Fitting a minibinder to a DinB-like domain

The site on this DinB-like domain-containing protein from Ktedonobacterales posed a problem of mixed chemistry. Its helices and loops set aromatic and aliphatic groups among charged and polar ones, so a partner had to cover nonpolar surface without stranding groups that prefer water.

Target sequence: MTEQKSKVELLEMRRGLYTYFDALIAGLSEQQIQMPGVNGDWSVKDHIAHLTFWERLNLLEILKAIEQGTSWTDPGLESTEEVRDKTNQQVYLQNKDRSLADVLSEFQATHQQVMEYLEKLSEEELKTPYAWLGGYTIITWLSEPNGHYQEHEQYIRDWLAR

Starting 67-residue minibinder: MKPVSEMSRKELIKLLEKYLDNGISPSEEEQEAMRSKGFMQAVLPSSSGDESSDLVIVAPIDFFRSN

The two are predicted to dock like this:
């Protein structure tokens, strides 16, 4: 039987991902955070909004659904690069003119809410496979090899080194 | 175009792509039909604070994975 991460390991990993990213952006001025060109047209603020959107959708709303006993009947889990890219563009367009304060507040609140829901779920619940998640458990779903944060950290670090 | 409740997964993907390409939300009736099929909803608030400028995306959960 293959071992999955424990609840404690998952919480430590998710907190570590947030902490590293938060420390990176805390070292930047407001002007640096809002400067375009980090990744194409994106600023650091745009990267923060992007991470926030996906954490709300792929983590927070899923965790809420499990806590509330909600289920879905759609058996397929398959993303297309095209749909993902179009979604990312709309996330960028909708957030690009939002204030930095609002974007940062939402980012911080989203992390806190994810951790609160993870704390509420039992080890058993976190290790339960769900058909509507393609048979994934929450442990597997939230365990990313590269981390979504790490990819965006790298864009920011590469930009700062230019 | 047939009702959302009768659409296949492939048809819903194409519809979502169309809405995303044009930056428009499904109608409230379409949103409800999609939610009744178990699709997730994401709302992208606008900078104006005017809800009419918000963009609503409703799709199967796998459309929103960032992997």
């Amino acid at each position: 039987m293959t071992e999955q991460k424990s609840k404690v390991e998952l919480l430590e990993m998710r907190r570590g991902l947030y902490t590293y990213f938060d420390a990176l952006i805390a070292g930047l001025s407001e002007q640096q955070i809002q400067m375009p060109g980090v990744n194409g047209d994106w600023s650091v603020k745009d990267h923060i909004a992007h991470l926030t959107f996906w954490e709300r959708l792929n983590l927070l709303e899923i965790l809420k659904a499990i806590e509330q006993g909600t289920s879905w009947t759609d058996p397929g889990l398959e993303s297309t690069e095209e749909v993902r890219d179009k979604t990312n563009q709309q996330v960028y367009l909708q957030n690009k003119d939002r204030s930095l304060a609002d974007v940062l507040s939402e980012f911080q609140a989203t992390h806190q809410q994810v951790m609160e829901y993870l704390e509420k779920l039992s080890e058993e619940e976190l290790k339960t496979p769900y058909a509507w998640l393609g048979g994934y458990t929450i442990i597997t779903w939230l365990s990313e090899p590269n981390g979504h944060y790490q990819e965006h950290e790298q864009y920011i670090r590469d930009w700062l080194a230019r | 175009m047939k009702p959302v409740s009768e659409m296949s997964r492939k048809e819903l993907i194409k519809l979502l792509e169309k809405y995303l390409d044009n930056g428009i939300s499904p109608s409230e009736e379409e949103q409800e039909a999609m939610r009744s099929k178990g699709f997730m909803q994401a709302v992208l608030p606008s900078s104006s604070g005017d809800e009419s400028s918000d963009l609503v995306i409703v799709a199967p959960i796998d459309f929103f994975r960032s992997n």

All structures and binding outcomes here came from a computational model, and none was measured. Mutated residues belong to the binder, and the residues they contact to the target.

1. Met40 to Pro and Leu44 to Phe were combined in the first strand. Met40 had rested against Leu57, Glu61 and Trp72, and Leu44 against Phe53, Gln90, Val91 and Gln94. The mutant was a far poorer predicted binder than the starting design. It could not be placed reliably, and the two effects could not be separated.

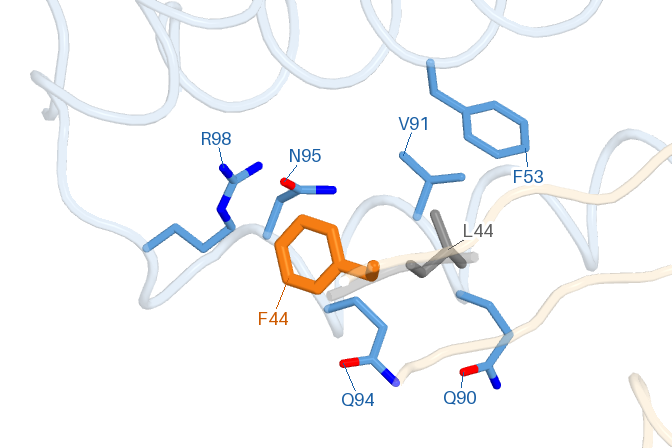
Leu44 to Phe near target Phe53, Val91 and Gln94, with the old side chain gray, the new orange and target residues blue. Only one of the repeated predictions is pictured each time, with dashes for its possible hydrogen bonds; the discussion ignores those that don't recur across predictions.

2. Met40 to Pro was tried alone, replacing the side chain that met Leu57, Glu61 and Trp72. It was expected to hurt greatly. No dependable pose emerged, perhaps because proline lacks both methionine's reach and the backbone NH used in strand pairing.

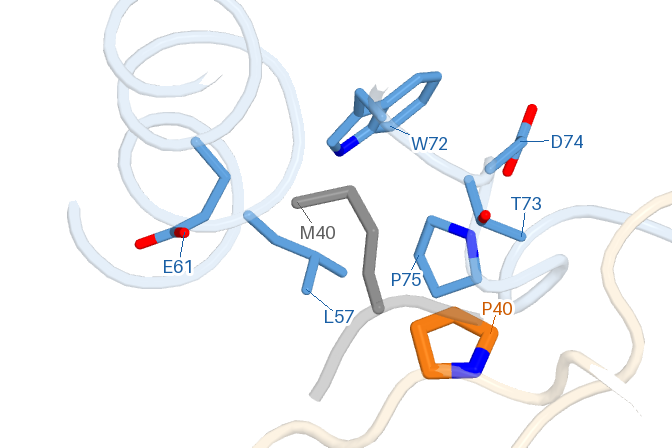
Met40 to Pro beside target Leu57, Glu61 and Trp72.

3. Ile13 to Asn and Glu17 to Val altered the first helix. Ile13 had grazed Val83, while Glu17 had touched Val83 and Lys86, close to Glu82. Far more likely to bind, by the model, this mutant became the working design. Asn13 met Thr80 and Val83, Val17 met Glu82 and Lys86, and in a shifted pose binder Asp62 formed a salt bridge with Arg84. Relief of repulsion between the glutamates was a plausible cause, though neither mutation was tested alone.

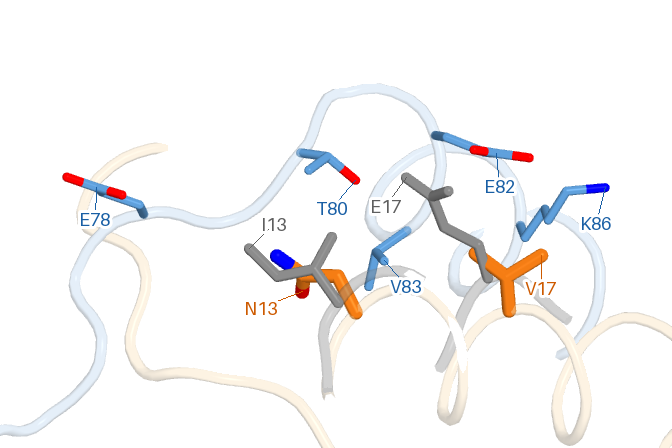
Ile13 to Asn and Glu17 to Val facing target Thr80, Glu82, Val83 and Lys86.

4. Met40 to Pro was repeated in this new background, where methionine touched Leu57, Glu61, Ile62 and Trp72. Predicted binding was about unchanged, and methionine was kept. The binder took a different pose, with Pro40 against Gly76, suggesting an alternative fit rather than tolerance of proline in the original one.

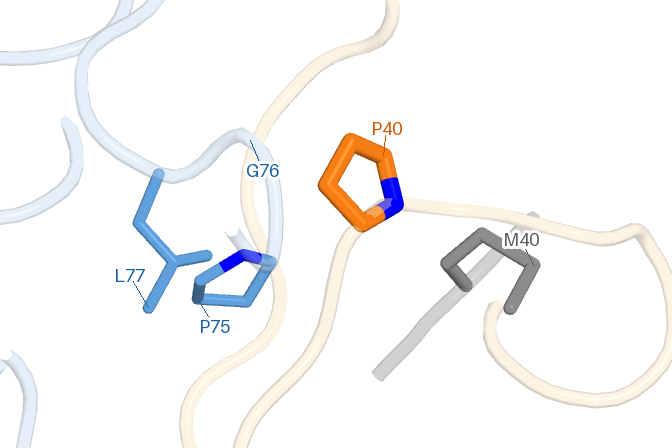
Met40 to Pro with target Pro75, Gly76 and Leu77.

5. Phe39 to Met and Asn67 to Gln changed two loop residues. Phe39 had lacked a steady partner, and Asn67 had only brushed His50, Asn88, Glu151 and His152. The pair was expected to hurt badly. Met39 grazed Trp72, and Gln67 met Trp54 and hydrogen-bonded to Asn58 and His148. However, the pose shifted and backbone hydrogen bonds to Gln94 were lost, possibly outweighing those gains.

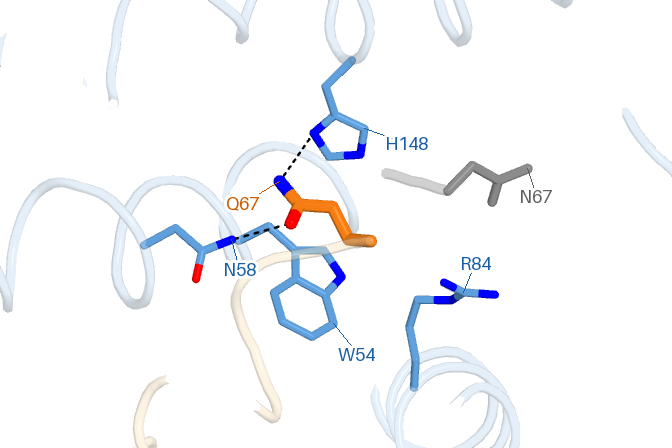
Asn67 to Gln among target Trp54, Asn58, Arg84 and His148.

6. Phe39 to Met alone replaced a ring with no consistent target contact. This too gave a much poorer predicted binder. Met39 scarcely reached Trp72, and the pose again moved and lost backbone bonds to Gln94. The ring may have supported the binder's own shape.

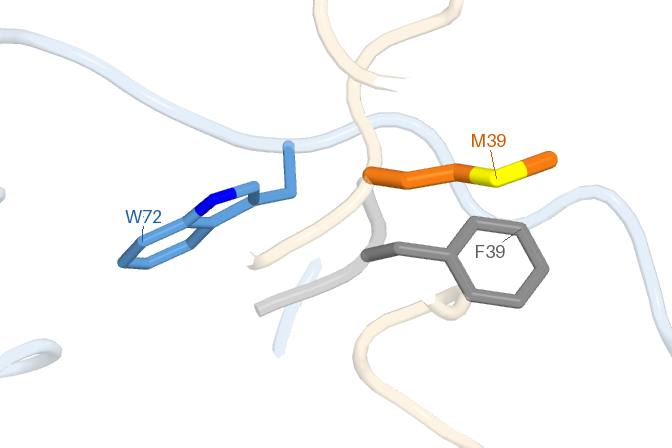
Phe39 to Met near target Trp72.

7. Ala42 to Phe enlarged a first-strand residue lying against Phe53 and Leu57. By the model, binding became far less likely. The ring kept both neighbors and added Arg56 and Glu61, but the binder shifted, losing backbone bonds to Gln94 and a contact with Arg98. The original fit probably had room only for a small side chain.

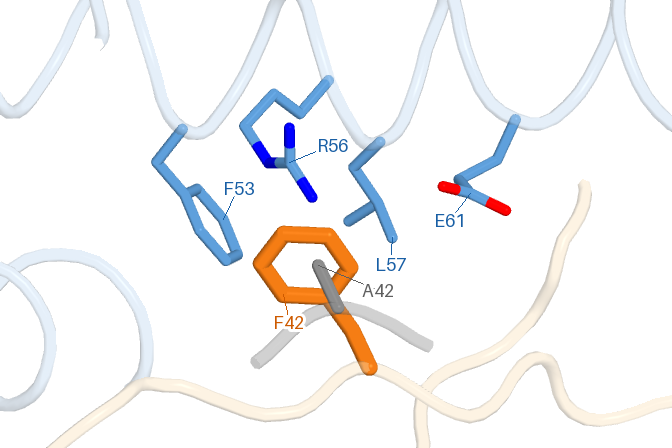
Ala42 to Phe against target Phe53, Arg56, Leu57 and Glu61.

8. Asp62 to Ser replaced a loop residue that paired with Arg84, touched Ser79 and bonded to Asn58 through its backbone. The mutation was expected to make little difference and was not kept. Ser62 only skimmed Thr80, but in a shifted pose binder Phe63 reached Trp54 and Val83, perhaps compensating for the salt bridge.

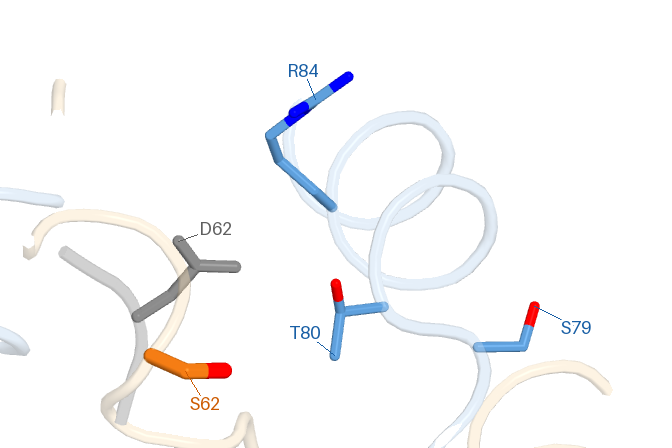
Asp62 to Ser near target Ser79, Thr80 and Arg84.

9. Leu20 to Ser was paired with Gly38 to Tyr. From the first helix, Leu20 had covered Val83, Lys86, Thr87 and Gln90; Gly38, in a loop, had lightly touched Trp72 and Asp74. The mutant was a far poorer predicted binder, with no reliable placement. Lost nonpolar packing, a crowded loop or both could have been responsible.

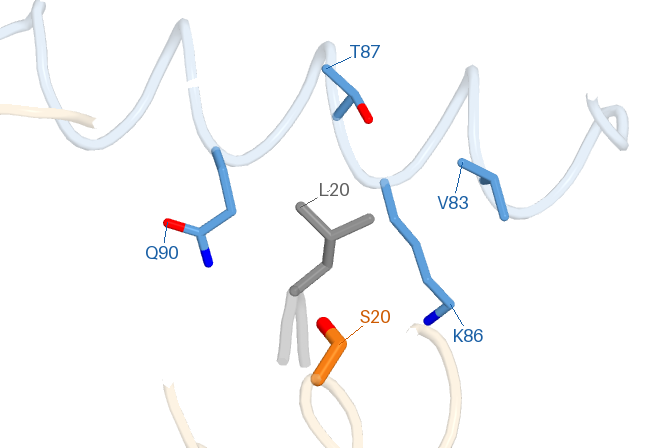
Leu20 to Ser opposite target Val83, Lys86, Thr87 and Gln90.

10. Leu55 to Tyr changed a second-strand residue resting on Gln90. It was expected to hurt. Tyrosine reached both Gln90 and Gln94, but binder Leu44 lost its backbone bond to Gln94 and binder Pro45 left Arg98. The larger ring may have disturbed its neighbors.

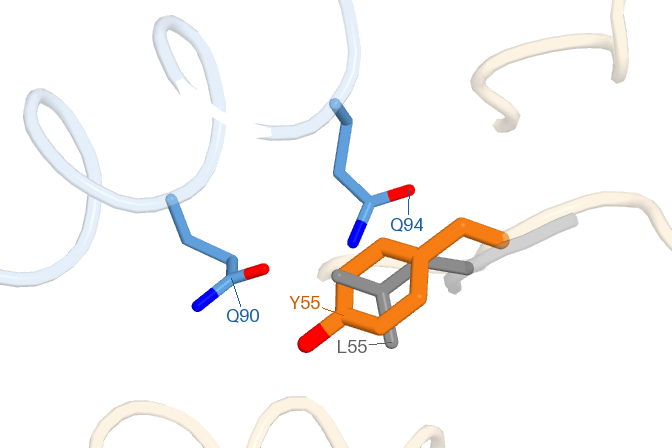
Leu55 to Tyr beside target Gln90 and Gln94.

11. Pro60 to Val and Arg65 to Asn altered the terminal loop. Pro60 had touched Ser79, and Arg65 had lain against Trp54 and His148, near the like charge of Arg84. The mutant was much less likely to bind, by the model. Without a trustworthy pose, contacts could not explain the loss or assign it to either mutation.

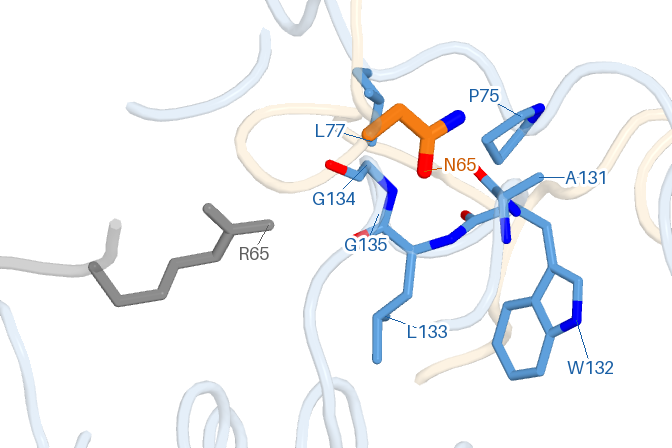
Arg65 to Asn with target Pro75, Leu77, Trp132 and Leu133.

12. Asn67 to Val replaced the last residue, which had made only glancing contact with His50, Asn88, Glu151 and His152. This better predicted binder became the working design. Val67 packed against Arg84, as did binder Asp62, and binder Arg9 gained a hydrogen bond to the Pro75 backbone. A compact nonpolar group may have suited the surface better than an unpaired amide.

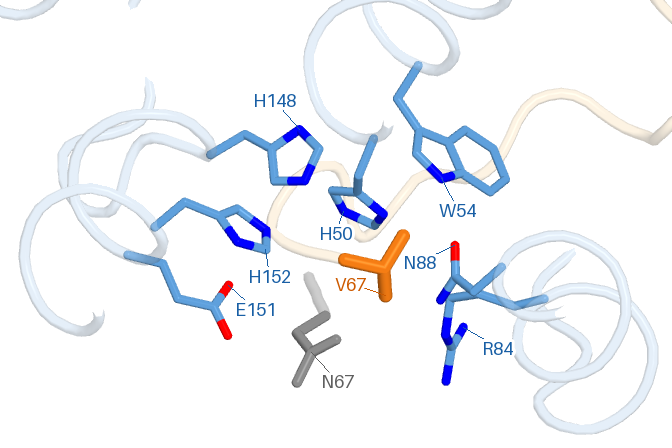
Asn67 to Val among target His50, Arg84, Asn88 and Glu151.

13. Leu16 to Phe enlarged a first-helix residue that by then had no steady target contact. The mutation was expected to help and joined the working design. Phe16 reached Val83, while binder Arg9 and Ser36 gained hydrogen bonds to Asp74 and Trp72, respectively. The ring probably spanned a gap that leucine had left.

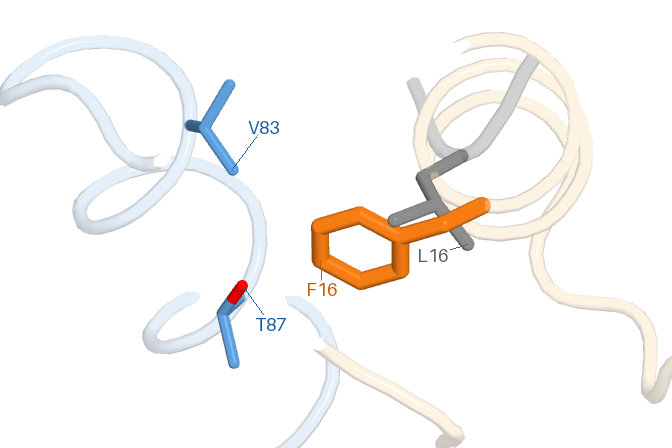
Leu16 to Phe facing target Val83 and Thr87.

14. Arg65 to Ala removed a loop side chain that now touched Trp54, hydrogen-bonded to His148 and paired with Glu151, still near Arg84. Predicted binding hardly changed, and arginine stayed. Ala65 retained the Trp54 contact and a backbone bond to Asn58. Relief of repulsion may have balanced the lost polar interactions.

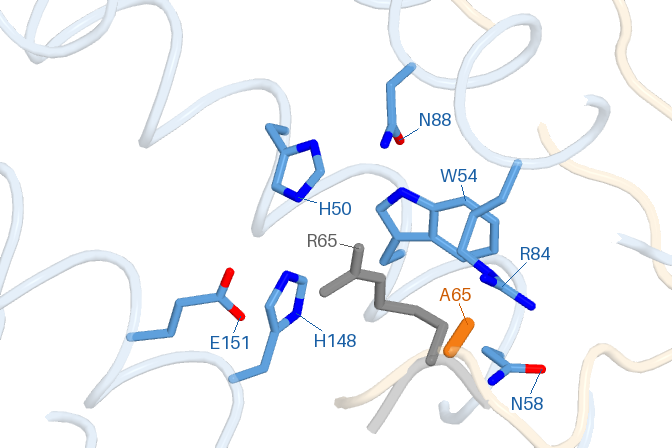
Arg65 to Ala near target Trp54, Arg84, His148 and Glu151.

15. Leu44 to Ala shortened the strand residue nestled among Phe53, Val91 and Gln94. By the model, this mutant was far less likely to bind. No convincing pose remained, suggesting that a methyl group could not replace leucine's nonpolar bulk.

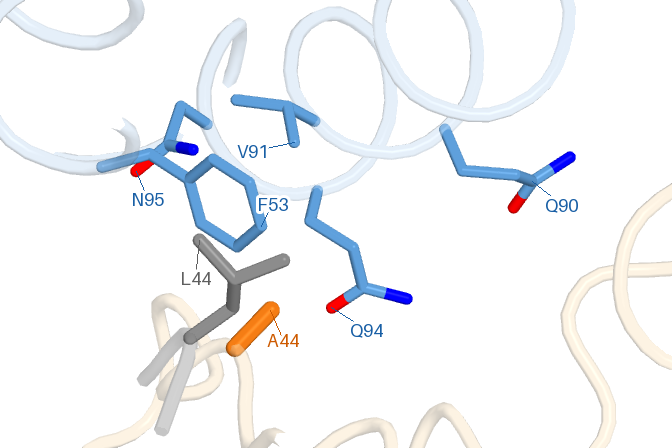
Leu44 to Ala beside target Phe53, Val91 and Gln94.

16. Met40 to Tyr put a ring where methionine had contacted Leu57, Glu61, Ile62 and Trp72. It was expected to hurt severely. The binder could not be positioned with confidence; a rigid ring perhaps fitted poorly where a flexible chain had adapted.

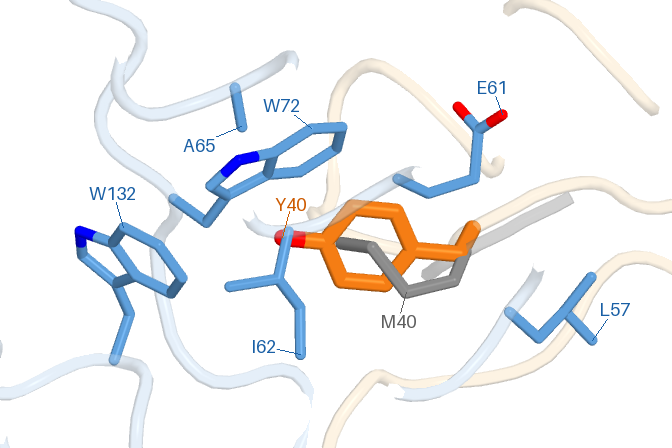
Met40 to Tyr among target Leu57, Glu61, Ile62 and Trp72.

17. Asp62 to Asn neutralized the loop residue that paired with Arg84, touched Trp54 and hydrogen-bonded to Ser79 and Asn58. The result was a far poorer predicted binder. Asn62 merely brushed the target loop from Asp74 to Leu77. Lost charge may have contributed, but was an incomplete explanation, since serine had been tolerated in an earlier background.

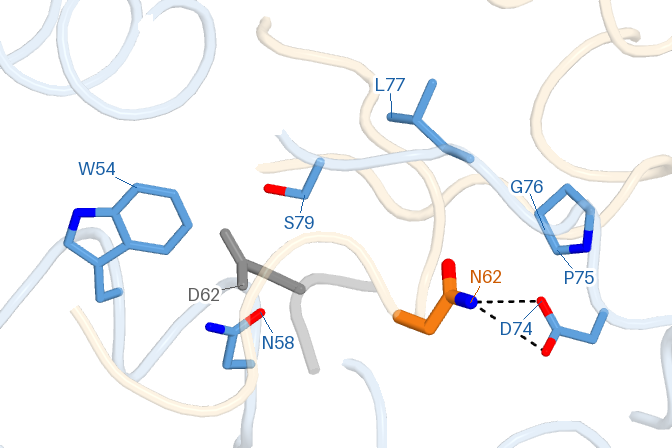
Asp62 to Asn with target Trp54, Asn58, Asp74 and Ser79.

The best design overall was mutant 13, a far better predicted binder than the start, with a confidently modelled interface. It carried Ile13 to Asn, Leu16 to Phe, Glu17 to Val and Asn67 to Val.

Final sequence: MKPVSEMSRKELNKLFVKYLDNGISPSEEEQEAMRSKGFMQAVLPSSSGDESSDLVIVAPIDFFRSV

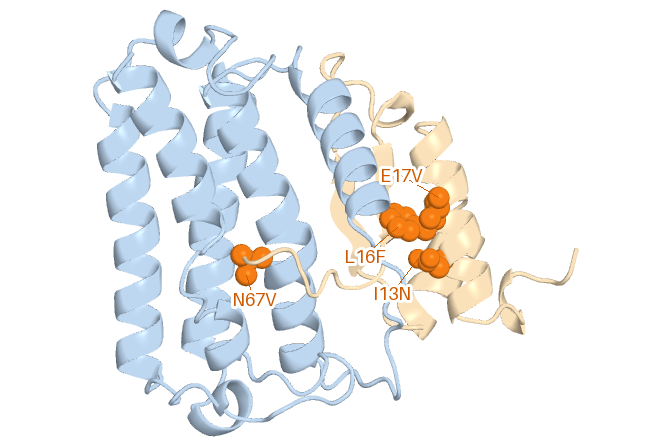
The final complex, with the target pale blue, the binder pale orange and side chains that differ from the start as orange spheres.

The predictions favored a binder strand with closely sized nonpolar side chains: flexible Met40 against Leu57, Ile62 and Trp72, small Ala42 against Phe53 and Leu57, and Leu44 against Phe53 and Val91, with backbone bonds to Gln94 intact. On the binder's first helix, they favored Phe16 reaching Val83, and the uncharged pair Asn13 and Val17, while Leu20 and Asp21 supplied packing and a salt bridge at Lys86. In its terminal loop, the preferred arrangement had acidic Asp62 facing Arg84, Ile61 and Phe63 covering Leu133 and Trp141, and nonpolar Val67, which finally lay against Asn58, Leu59 and Leu142. The long side chain of binder Arg65 appeared dispensable despite its contacts.

The binder changes to avoid, by the model, were aromatic rings at 40, 42 and 55, alanine at 44, asparagine at 62, methionine in place of Phe39 and, tentatively, an acid near target Glu82. Proline at 40 was at best neutral.